# Nanobody changes at the surface of Rosistilla acylphosphatase

Target, acylphosphatase from Rosistilla: MERIEVFYRGHVQGVGFRYNACEQADGLVVTGWVQNLPDRRVQMVAEGSVGDLKELLRRIDFSMSGNIRDKSVAWQAATGQLAPFQIKH

Starting nanobody, numbered sequentially along its chain: QVQLQESGGGLVQAGGSLRLSCAASGIIFSRAWLAWYRQTPGKQRERIAIISPTGRTLYVDSVKGRFTISRDDAKNTMYLQMNSLIPEDTAVYYCNLWDNPPGGGQEFWGRGTQVTVSS

Here is the predicted structure of the unmutated complex.
Amino acid sequence: MERIEVFYRGHVQGVGFRYNACEQADGLVVTGWVQNLPDRRVQMVAEGSVGDLKELLRRIDFSMSGNIRDKSVAWQAATGQLAPFQIKH
Amino acid sequence: QVQLQESGGGLVQAGGSLRLSCAASGIIFSRAWLAWYRQTPGKQRERIAIISPTGRTLYVDSVKGRFTISRDDAKNTMYLQMNSLIPEDTAVYYCNLWDNPPGGGQEFWGRGTQVTVSS
């Protein structure tokens, strides 16, 4: 089990990004959250298997390709304690 | 109202097995995320296993290969099969349920059941 922290930049707020990210997590065993930041970025923190985390990243990249200008991804040790993947307000 | 009831705890020798059960009422069980936590005195409650609505699982390393979480949605019951028990597995075990993720759902807890592993 691993953890990613992802920051998305571009046209990512006010466009249904967080809702889309939760839809893309459907069927994956992923915990964590996605939230809008005050600096107009979107933060995603997710824990799960490497395979599920990579698949979540691929699904979001594909579904939001027109909106993402860039992203940063940091792989970290998992806590194992995050709630099921959801929007954080 | 949602209620969760654990059972199956008790005293067992090291190397032995136990099966914990958690019966739920007042909820649509098939859409819920279910988990087992454990707690030793003076420490924070730790999630050791989680199972998705579709039956996919994750475990912490300390129990992986020894413990198996499962669900029977027809009986509104979750299980934890605990094999190759060691004294370090001694804890209160709690049933946990999250309803309606990702929409910011609601979390429910059982009252806990004691598991004691003697050497």
């Amino acid at each position: 089990m691993e953890r990613i922290e992802v920051f998305y930049r571009g046209h990512v707020q006010g466009v249904g990004f967080r809702y889309n990210a939760c839809e893309q997590a459907d069927g994956l065993v992923v915990t964590g959250w996605v939230q809008n930041l005050p600096d107009r970025r979107v933060q995603m923190v997710a824990e799960g298997s490497v395979g599920d985390l990579k698949e979540l990243l691929r699904r979001i990249d594909f579904s939001m390709s027109g909106n993402i200008r860039d992203k940063s991804v940091a792989w970290q040790a998992a806590t194992g304690q995050l709630a099921p993947f959801q929007i954080k307000h | 109202q949602v209620q969760l009831q654990e059972s199956g705890g008790g005293l067992v020798q090291a190397g032995g097995s136990l099966r914990l059960s958690c019966a739920a009422s007042g909820i649509i069980f098939s859409r819920a995320w279910l988990a087992w936590y454990r707690q030793t005195p003076g420490k924070q409650r730790e999630r050791i296993a989680i199972i998705s609505p579709t039956g996919r699982t994750l475990y912490v390393d300390s129990v992986k290969g020894r413990f198996t979480i499962s669900r029977d949605d027809a009986k509104n019951t979750m299980y934890l099969q605990m094999n190759s028990l060691i004294p370090e597995d001694t804890a209160v075990y709690y049933c946990n349920l999250w309803d309606n993720p990702p929409g910011g759902g609601q979390e429910f807890w059982g009252r806990g059941t004691q598991v004691t592993v003697s050497s």

All structures and changes in binding described here were computed, not measured.

## CDR1, CDR2 and CDR3

Round 1 examined W33Y+Y59I, which diminished predicted binding. In CDR1, W33 had packed against the target's V29 and P84. The smaller tyrosine kept P84 and hydrogen-bonded to the target's L28 backbone, but left V29. In CDR2, Y59 had grazed target M1, while isoleucine made no lasting contact. Binder I50 replaced binder R56 against V29, and binder T54 gained a hydrogen bond to the target's G27 backbone. The starting design remained the baseline.

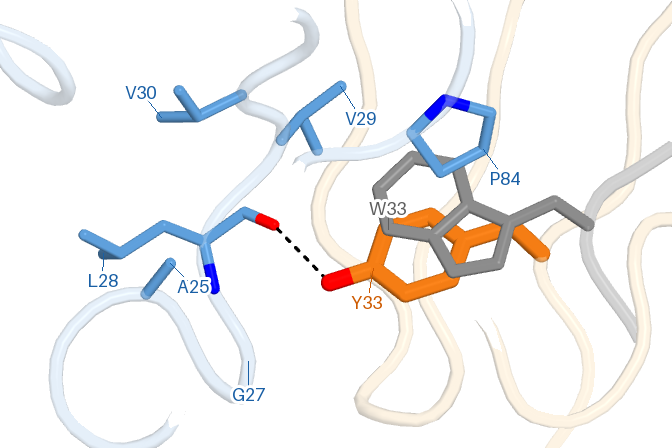
W33Y, with the old side chain in gray, the new one in orange, and target residues including L28, V29 and P84 in blue. Here and below, any dashes link polar atoms that lie close in one sampled model; some don't hold up in repeat predictions, and the text doesn't count them.

In round 2, as a result of S52A+T54N+P102Y, predicted affinity increased greatly. In CDR2, alanine only brushed target V29, as serine had, but N54 hydrogen-bonded to the target's G27 backbone, where threonine had made no steady contact. In CDR3, P102 had skimmed target F85, Q86 and I87, whereas the larger tyrosine packed against C22 in a target helix. Binder W98 also gained packing on target Q86. No single change could be credited, and all three entered the baseline.

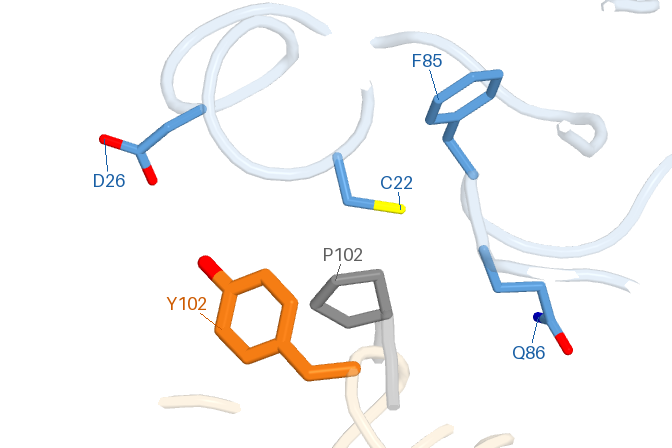
P102Y beside target C22, D26, F85 and Q86.

## CDR3 and the target's C-terminal end

The binder bearing G103D, in round 3, was predicted to stick to the target better than the baseline. Glycine at this CDR3 position had made no lasting contact. Aspartate hydrogen-bonded to the target's Y19 and H89 and packed against Y19 and I87, while binder Y102 gained a backbone-to-backbone hydrogen bond with I87. A short carboxylate can accept hydrogen bonds from tyrosine and histidine, which probably helped secure the loop here. G103D was carried forward.

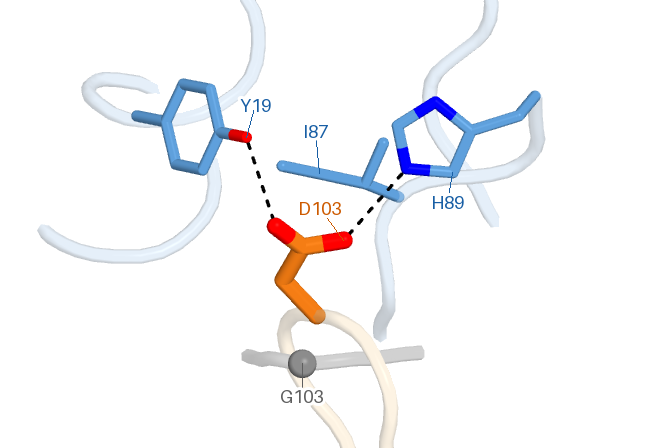
G103D with target Y19, I87 and H89.

Following Y59F+W98K in round 4, the target was expected to be bound far worse than by the baseline. Binder W98 had lain against the target's A83, P84 and Q86, while Y59 only grazed M1. The variant could not be placed reliably on the target, so its contacts were unknown. Replacing a broad ring with a flexible, charged chain seemed the likelier cause, though Y59F was not excluded.

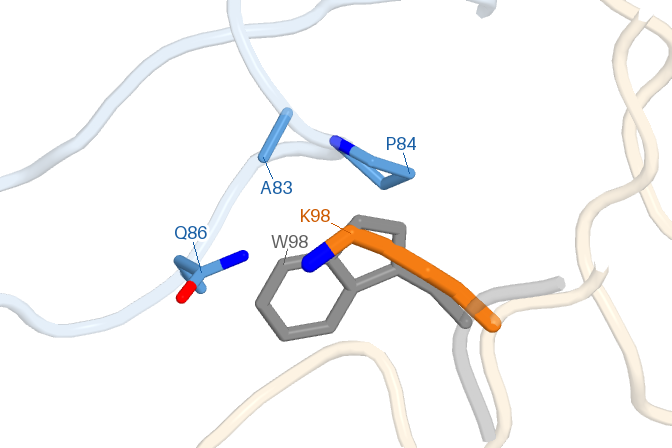
W98K with target A83, P84 and Q86.

Introduced into the baseline in round 5, D103K produced a loss in predicted binding. Lysine kept none of aspartate's contacts with target Y19, I87 and H89, and the backbone hydrogen bond between binder Y102 and I87 disappeared too. A long, positive side chain appeared poorly suited to this site, so D103 stayed.

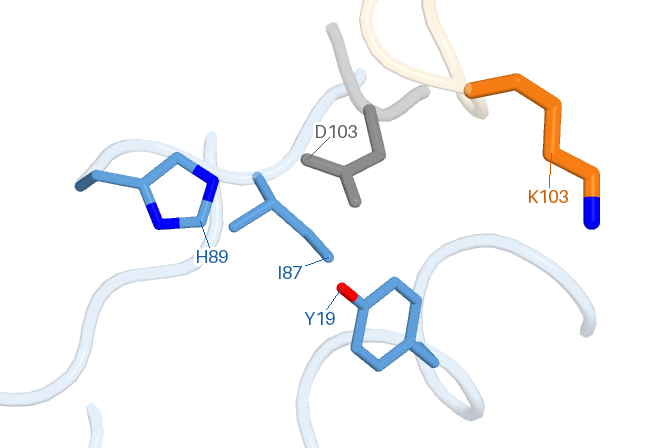
D103K with target Y19, I87 and H89.

## CDR2 and the loop around target V29

Round 6 examined A52D, which weakened modelled binding. The binder's new aspartate packed against target V29, which alanine had only brushed, but binder N54 lost its hydrogen bond to the target's G27 backbone. A larger, charged group beside a hydrophobic valine may have disturbed the fit of CDR2. Alanine was kept.

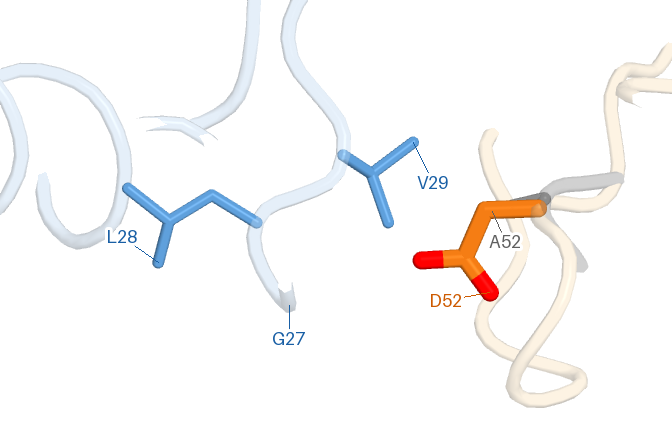
A52D with target G27, L28 and V29.

With T57S+Y59I in round 7, computed affinity increased. Serine at CDR2 position 57 brushed target V29 just as threonine had, and I59 gave up tyrosine's faint contact with target M1. The contacts did not explain the gain. Both changes joined the baseline, and the presence of Y59I here made W33Y the more likely liability in round 1.

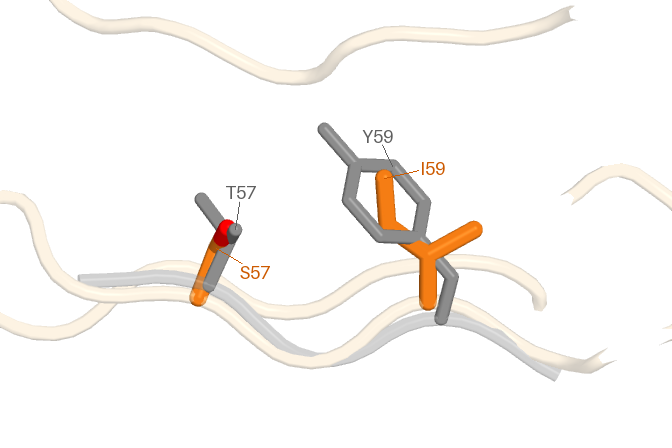
T57S+Y59I, with no target residue close enough to be drawn.

In round 8, the binder bearing W33F+R56Y was predicted to hold the target far less well than the baseline. Phenylalanine retained target P84 but, like tyrosine earlier, missed V29. In CDR2, R56 had formed a salt bridge with the target's D52, hydrogen-bonded to the G27 backbone and packed on V29. The uncharged tyrosine kept only a faint touch on V29. Either change could have been costly, and neither was retained.

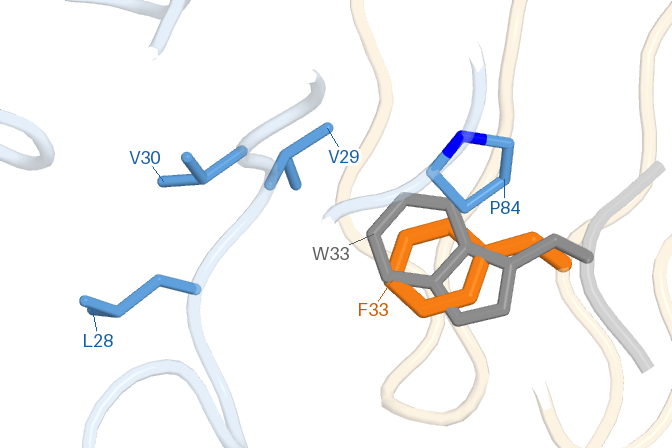
W33F with target L28, V29, V30 and P84.

After A52P+L58F in round 9, the target was expected to be bound less well than by the baseline. Proline packed against target V29 more than alanine had, but the bulkier F58 lay against target M1 instead of leucine's partner, V29. The effects could not be separated, although, as in round 6, closer packing from binder position 52 came without an overall benefit.

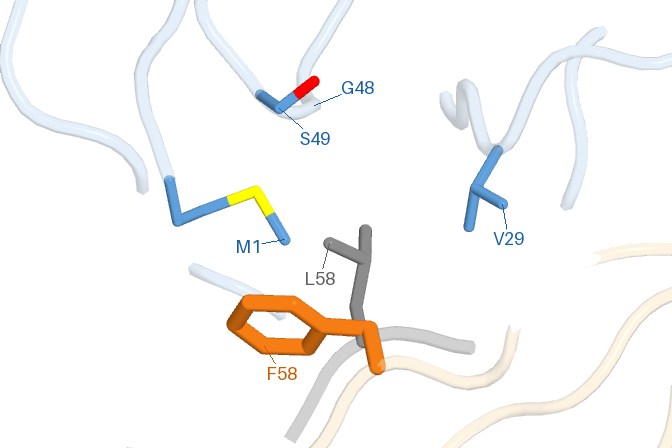
L58F with target M1, V29, G48 and S49.

Introduced together in round 10, L58G+D103G produced a large loss in predicted binding. The changes removed the CDR2 side chain resting on target V29 and the CDR3 side chain engaging target Y19, I87 and H89. No dependable binding arrangement emerged. Earlier designs with G103 had settled on the target, so L58G probably contributed, through lost packing or added loop flexibility.

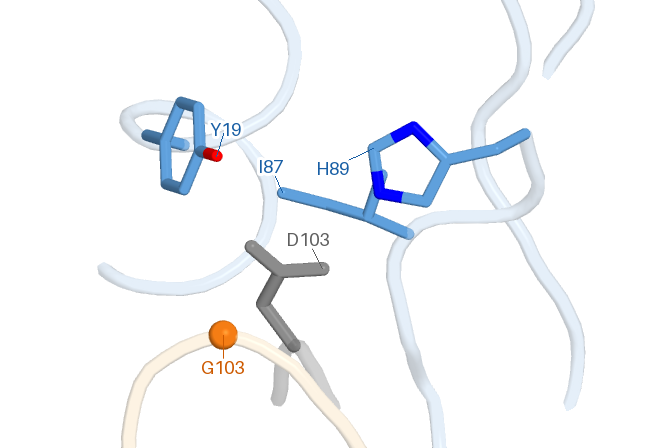
D103G, laid onto the earlier design's pose, with target Y19, I87 and H89.

## CDR3, CDR2 and the target's helices

Round 11 examined Y102H+D103E, which left predicted binding about the same. In the baseline, binder Y102 packed on target C22 and E23, hydrogen-bonded to the Y19 backbone and paired its own backbone with that of I87. Histidine kept C22 and hydrogen-bonded to the target's F85 backbone instead. The longer glutamate made no steady contact in place of aspartate's with Y19, I87 and H89. The contacts did not explain why so much could be shed at no evident cost. The baseline stood.

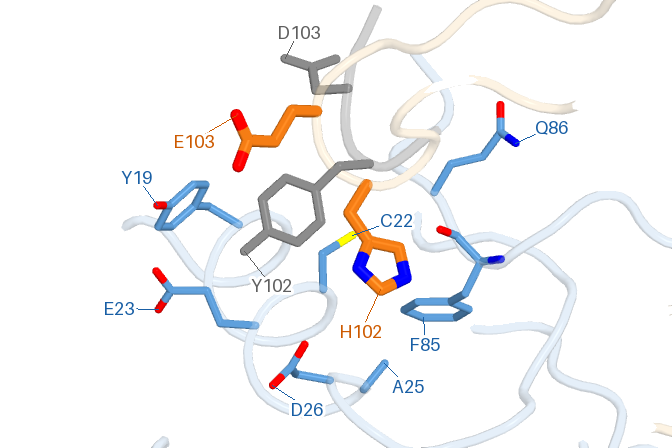
Y102H+D103E with target residues including Y19, C22, E23 and F85.

As a result of R56P+P101N in round 12, modelled affinity fell sharply. P56 still packed on target V29 but lacked arginine's salt bridge to target D52 and hydrogen bond to G27. In CDR3, N101 lost proline's packing on target P84. Binder N54 also let go of G27, and binder D103 traded packing on Y19 for packing on H89. A new hydrogen bond from binder Y102 to target D26 apparently did not compensate.

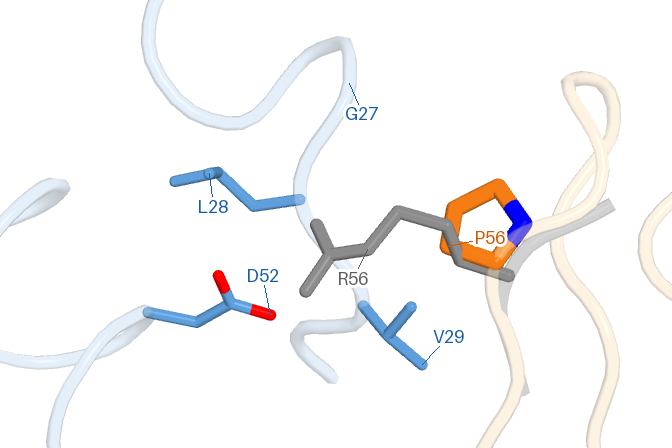
R56P with target G27, L28, V29 and D52.

The binder bearing P101R+Y102P, in round 13, was predicted to stick less well than the baseline. R101 left target P84 and only grazed Q86. P102 packed on target Y19 and C22 and kept the backbone link to I87, but lost tyrosine's contact with E23 and hydrogen bond to Y19. Binder N100 took up packing on P84 and hydrogen-bonded to the F85 backbone, while binder D103 lost Y19 and I87. Moving the rigid proline one place along may have reshaped CDR3 unfavorably.

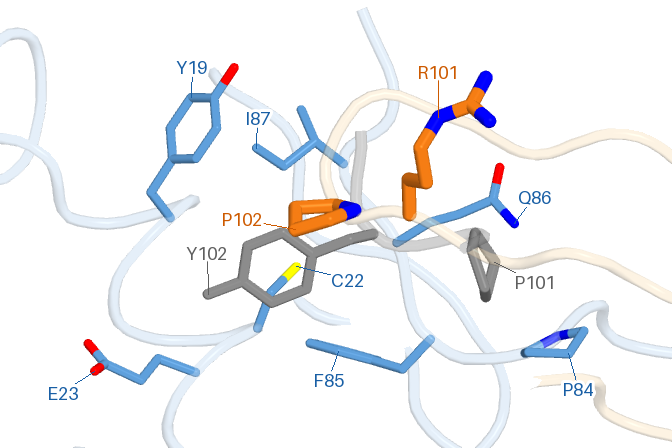
P101R+Y102P with target residues including Y19, C22, P84, Q86 and I87.

## Side chains facing target V29 and P84

Following W33I alone in round 14, the target was expected to be bound far more weakly than by the baseline. Isoleucine kept P84 but missed V29. Binder R56 also lost its packing on V29, while binder L58 gained contact with target G48. Hydrophobic character was apparently insufficient without the span of tryptophan's fused rings.

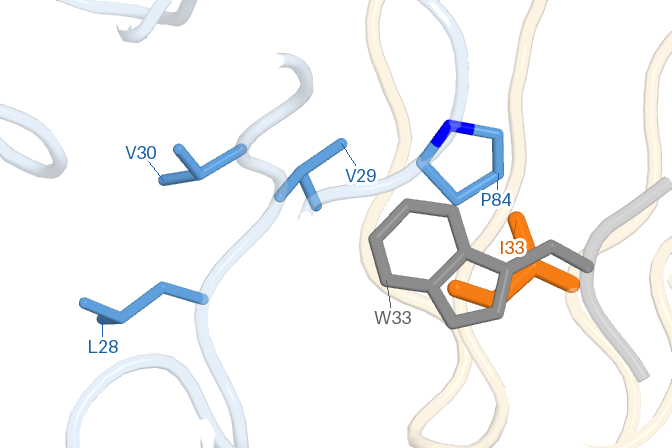
W33I with target L28, V29, V30 and P84.

Introduced alone in round 15, R56T produced a large loss in computed binding. Threonine still packed on target V29, but the salt bridge to target D52 and the hydrogen bond to the G27 backbone were gone. Tyrosine and proline had lacked the same interactions, suggesting that arginine's reach and charged tip mattered more than its packing.

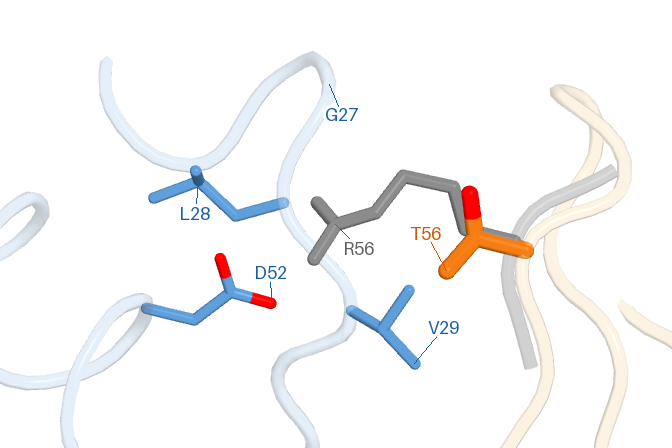
R56T with target G27, L28, V29 and D52.

Round 16 examined W33V, which diminished predicted binding. Like isoleucine, valine touched target P84 without reaching V29, and again binder R56 left V29 while binder L58 met target G48. This supported the need for a side chain spanning both V29 and P84, though the contacts did not show why valine cost less than isoleucine.

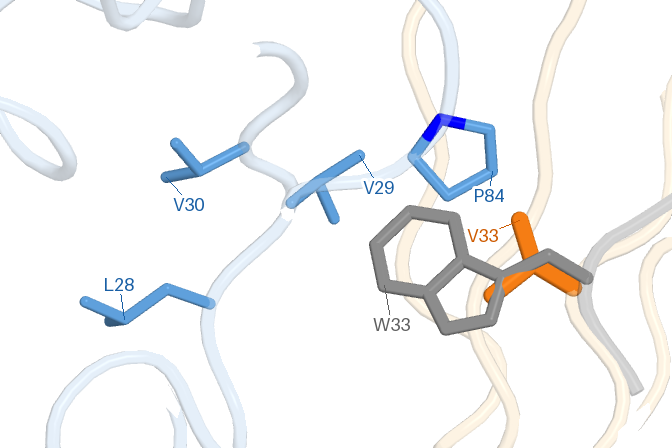
W33V with target L28, V29, V30 and P84.

With L58Q+W98Y in round 17, predicted affinity roughly held. Glutamine preserved leucine's packing on target V29, added packing on M1 and hydrogen-bonded to the V29 backbone. Tyrosine covered target A83 and P84 as tryptophan had, and hydrogen-bonded to Q86 instead of packing on it. Binder Y102 also gained a hydrogen bond to target D26. Preserved packing may explain the tolerance, but the added hydrogen bonds brought no net gain and the baseline was unchanged.

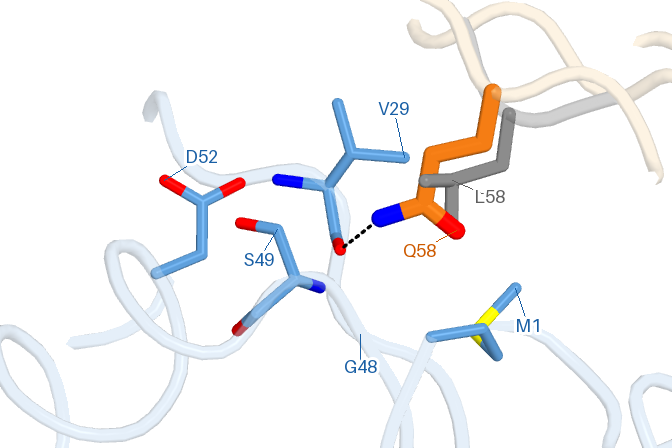
L58Q with target M1, V29, G48, S49 and D52.

## What the predictions favor for this target

The best design came from round 7 and carried S52A+T54N+T57S+Y59I+P102Y+G103D. It was predicted to bind far better than the starting nanobody, with a confidently modelled interface.

Its sequence: QVQLQESGGGLVQAGGSLRLSCAASGIIFSRAWLAWYRQTPGKQRERIAIIAPNGRSLIVDSVKGRFTISRDDAKNTMYLQMNSLIPEDTAVYYCNLWDNPYDGGQEFWGRGTQVTVSS

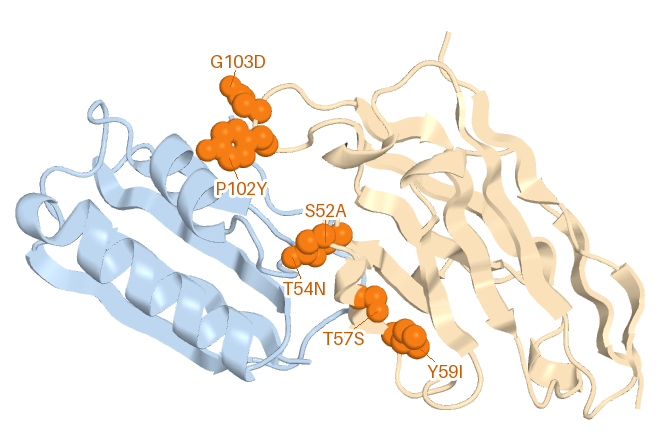
The whole final complex, with the target in pale blue, the binder in pale orange and side chains that differ from the start as orange spheres.

The predictions favored binder W33 spanning the target's V29 and P84, and binder R56 reaching target D52 and the G27 backbone. Single changes supported both positions directly. The rest of CDR2 appeared to suit a small residue at 52, an asparagine at 54 bonding to target G27, and a medium-sized side chain at 58, such as leucine or glutamine, resting on target V29. Framework R47 hydrogen-bonded along the target's G80 to L82 stretch but was never varied.

In CDR3, the predictions favored an aromatic ring at 98 over target A83 and P84, proline at 101 against P84, and tyrosine or possibly histidine at 102 against C22, although these were only tested alongside other changes. At 103, aspartate facing target Y19 and H89 outperformed both glycine and lysine, and glutamate was tolerated together with H102.

The clearest things to avoid were smaller side chains at binder position 33, loss of arginine at 56, aspartate at 52 and lysine at 103. Lysine at 98, proline at 52 or 102, and glycine or phenylalanine at 58 were also suspect, on the weaker evidence of combined changes.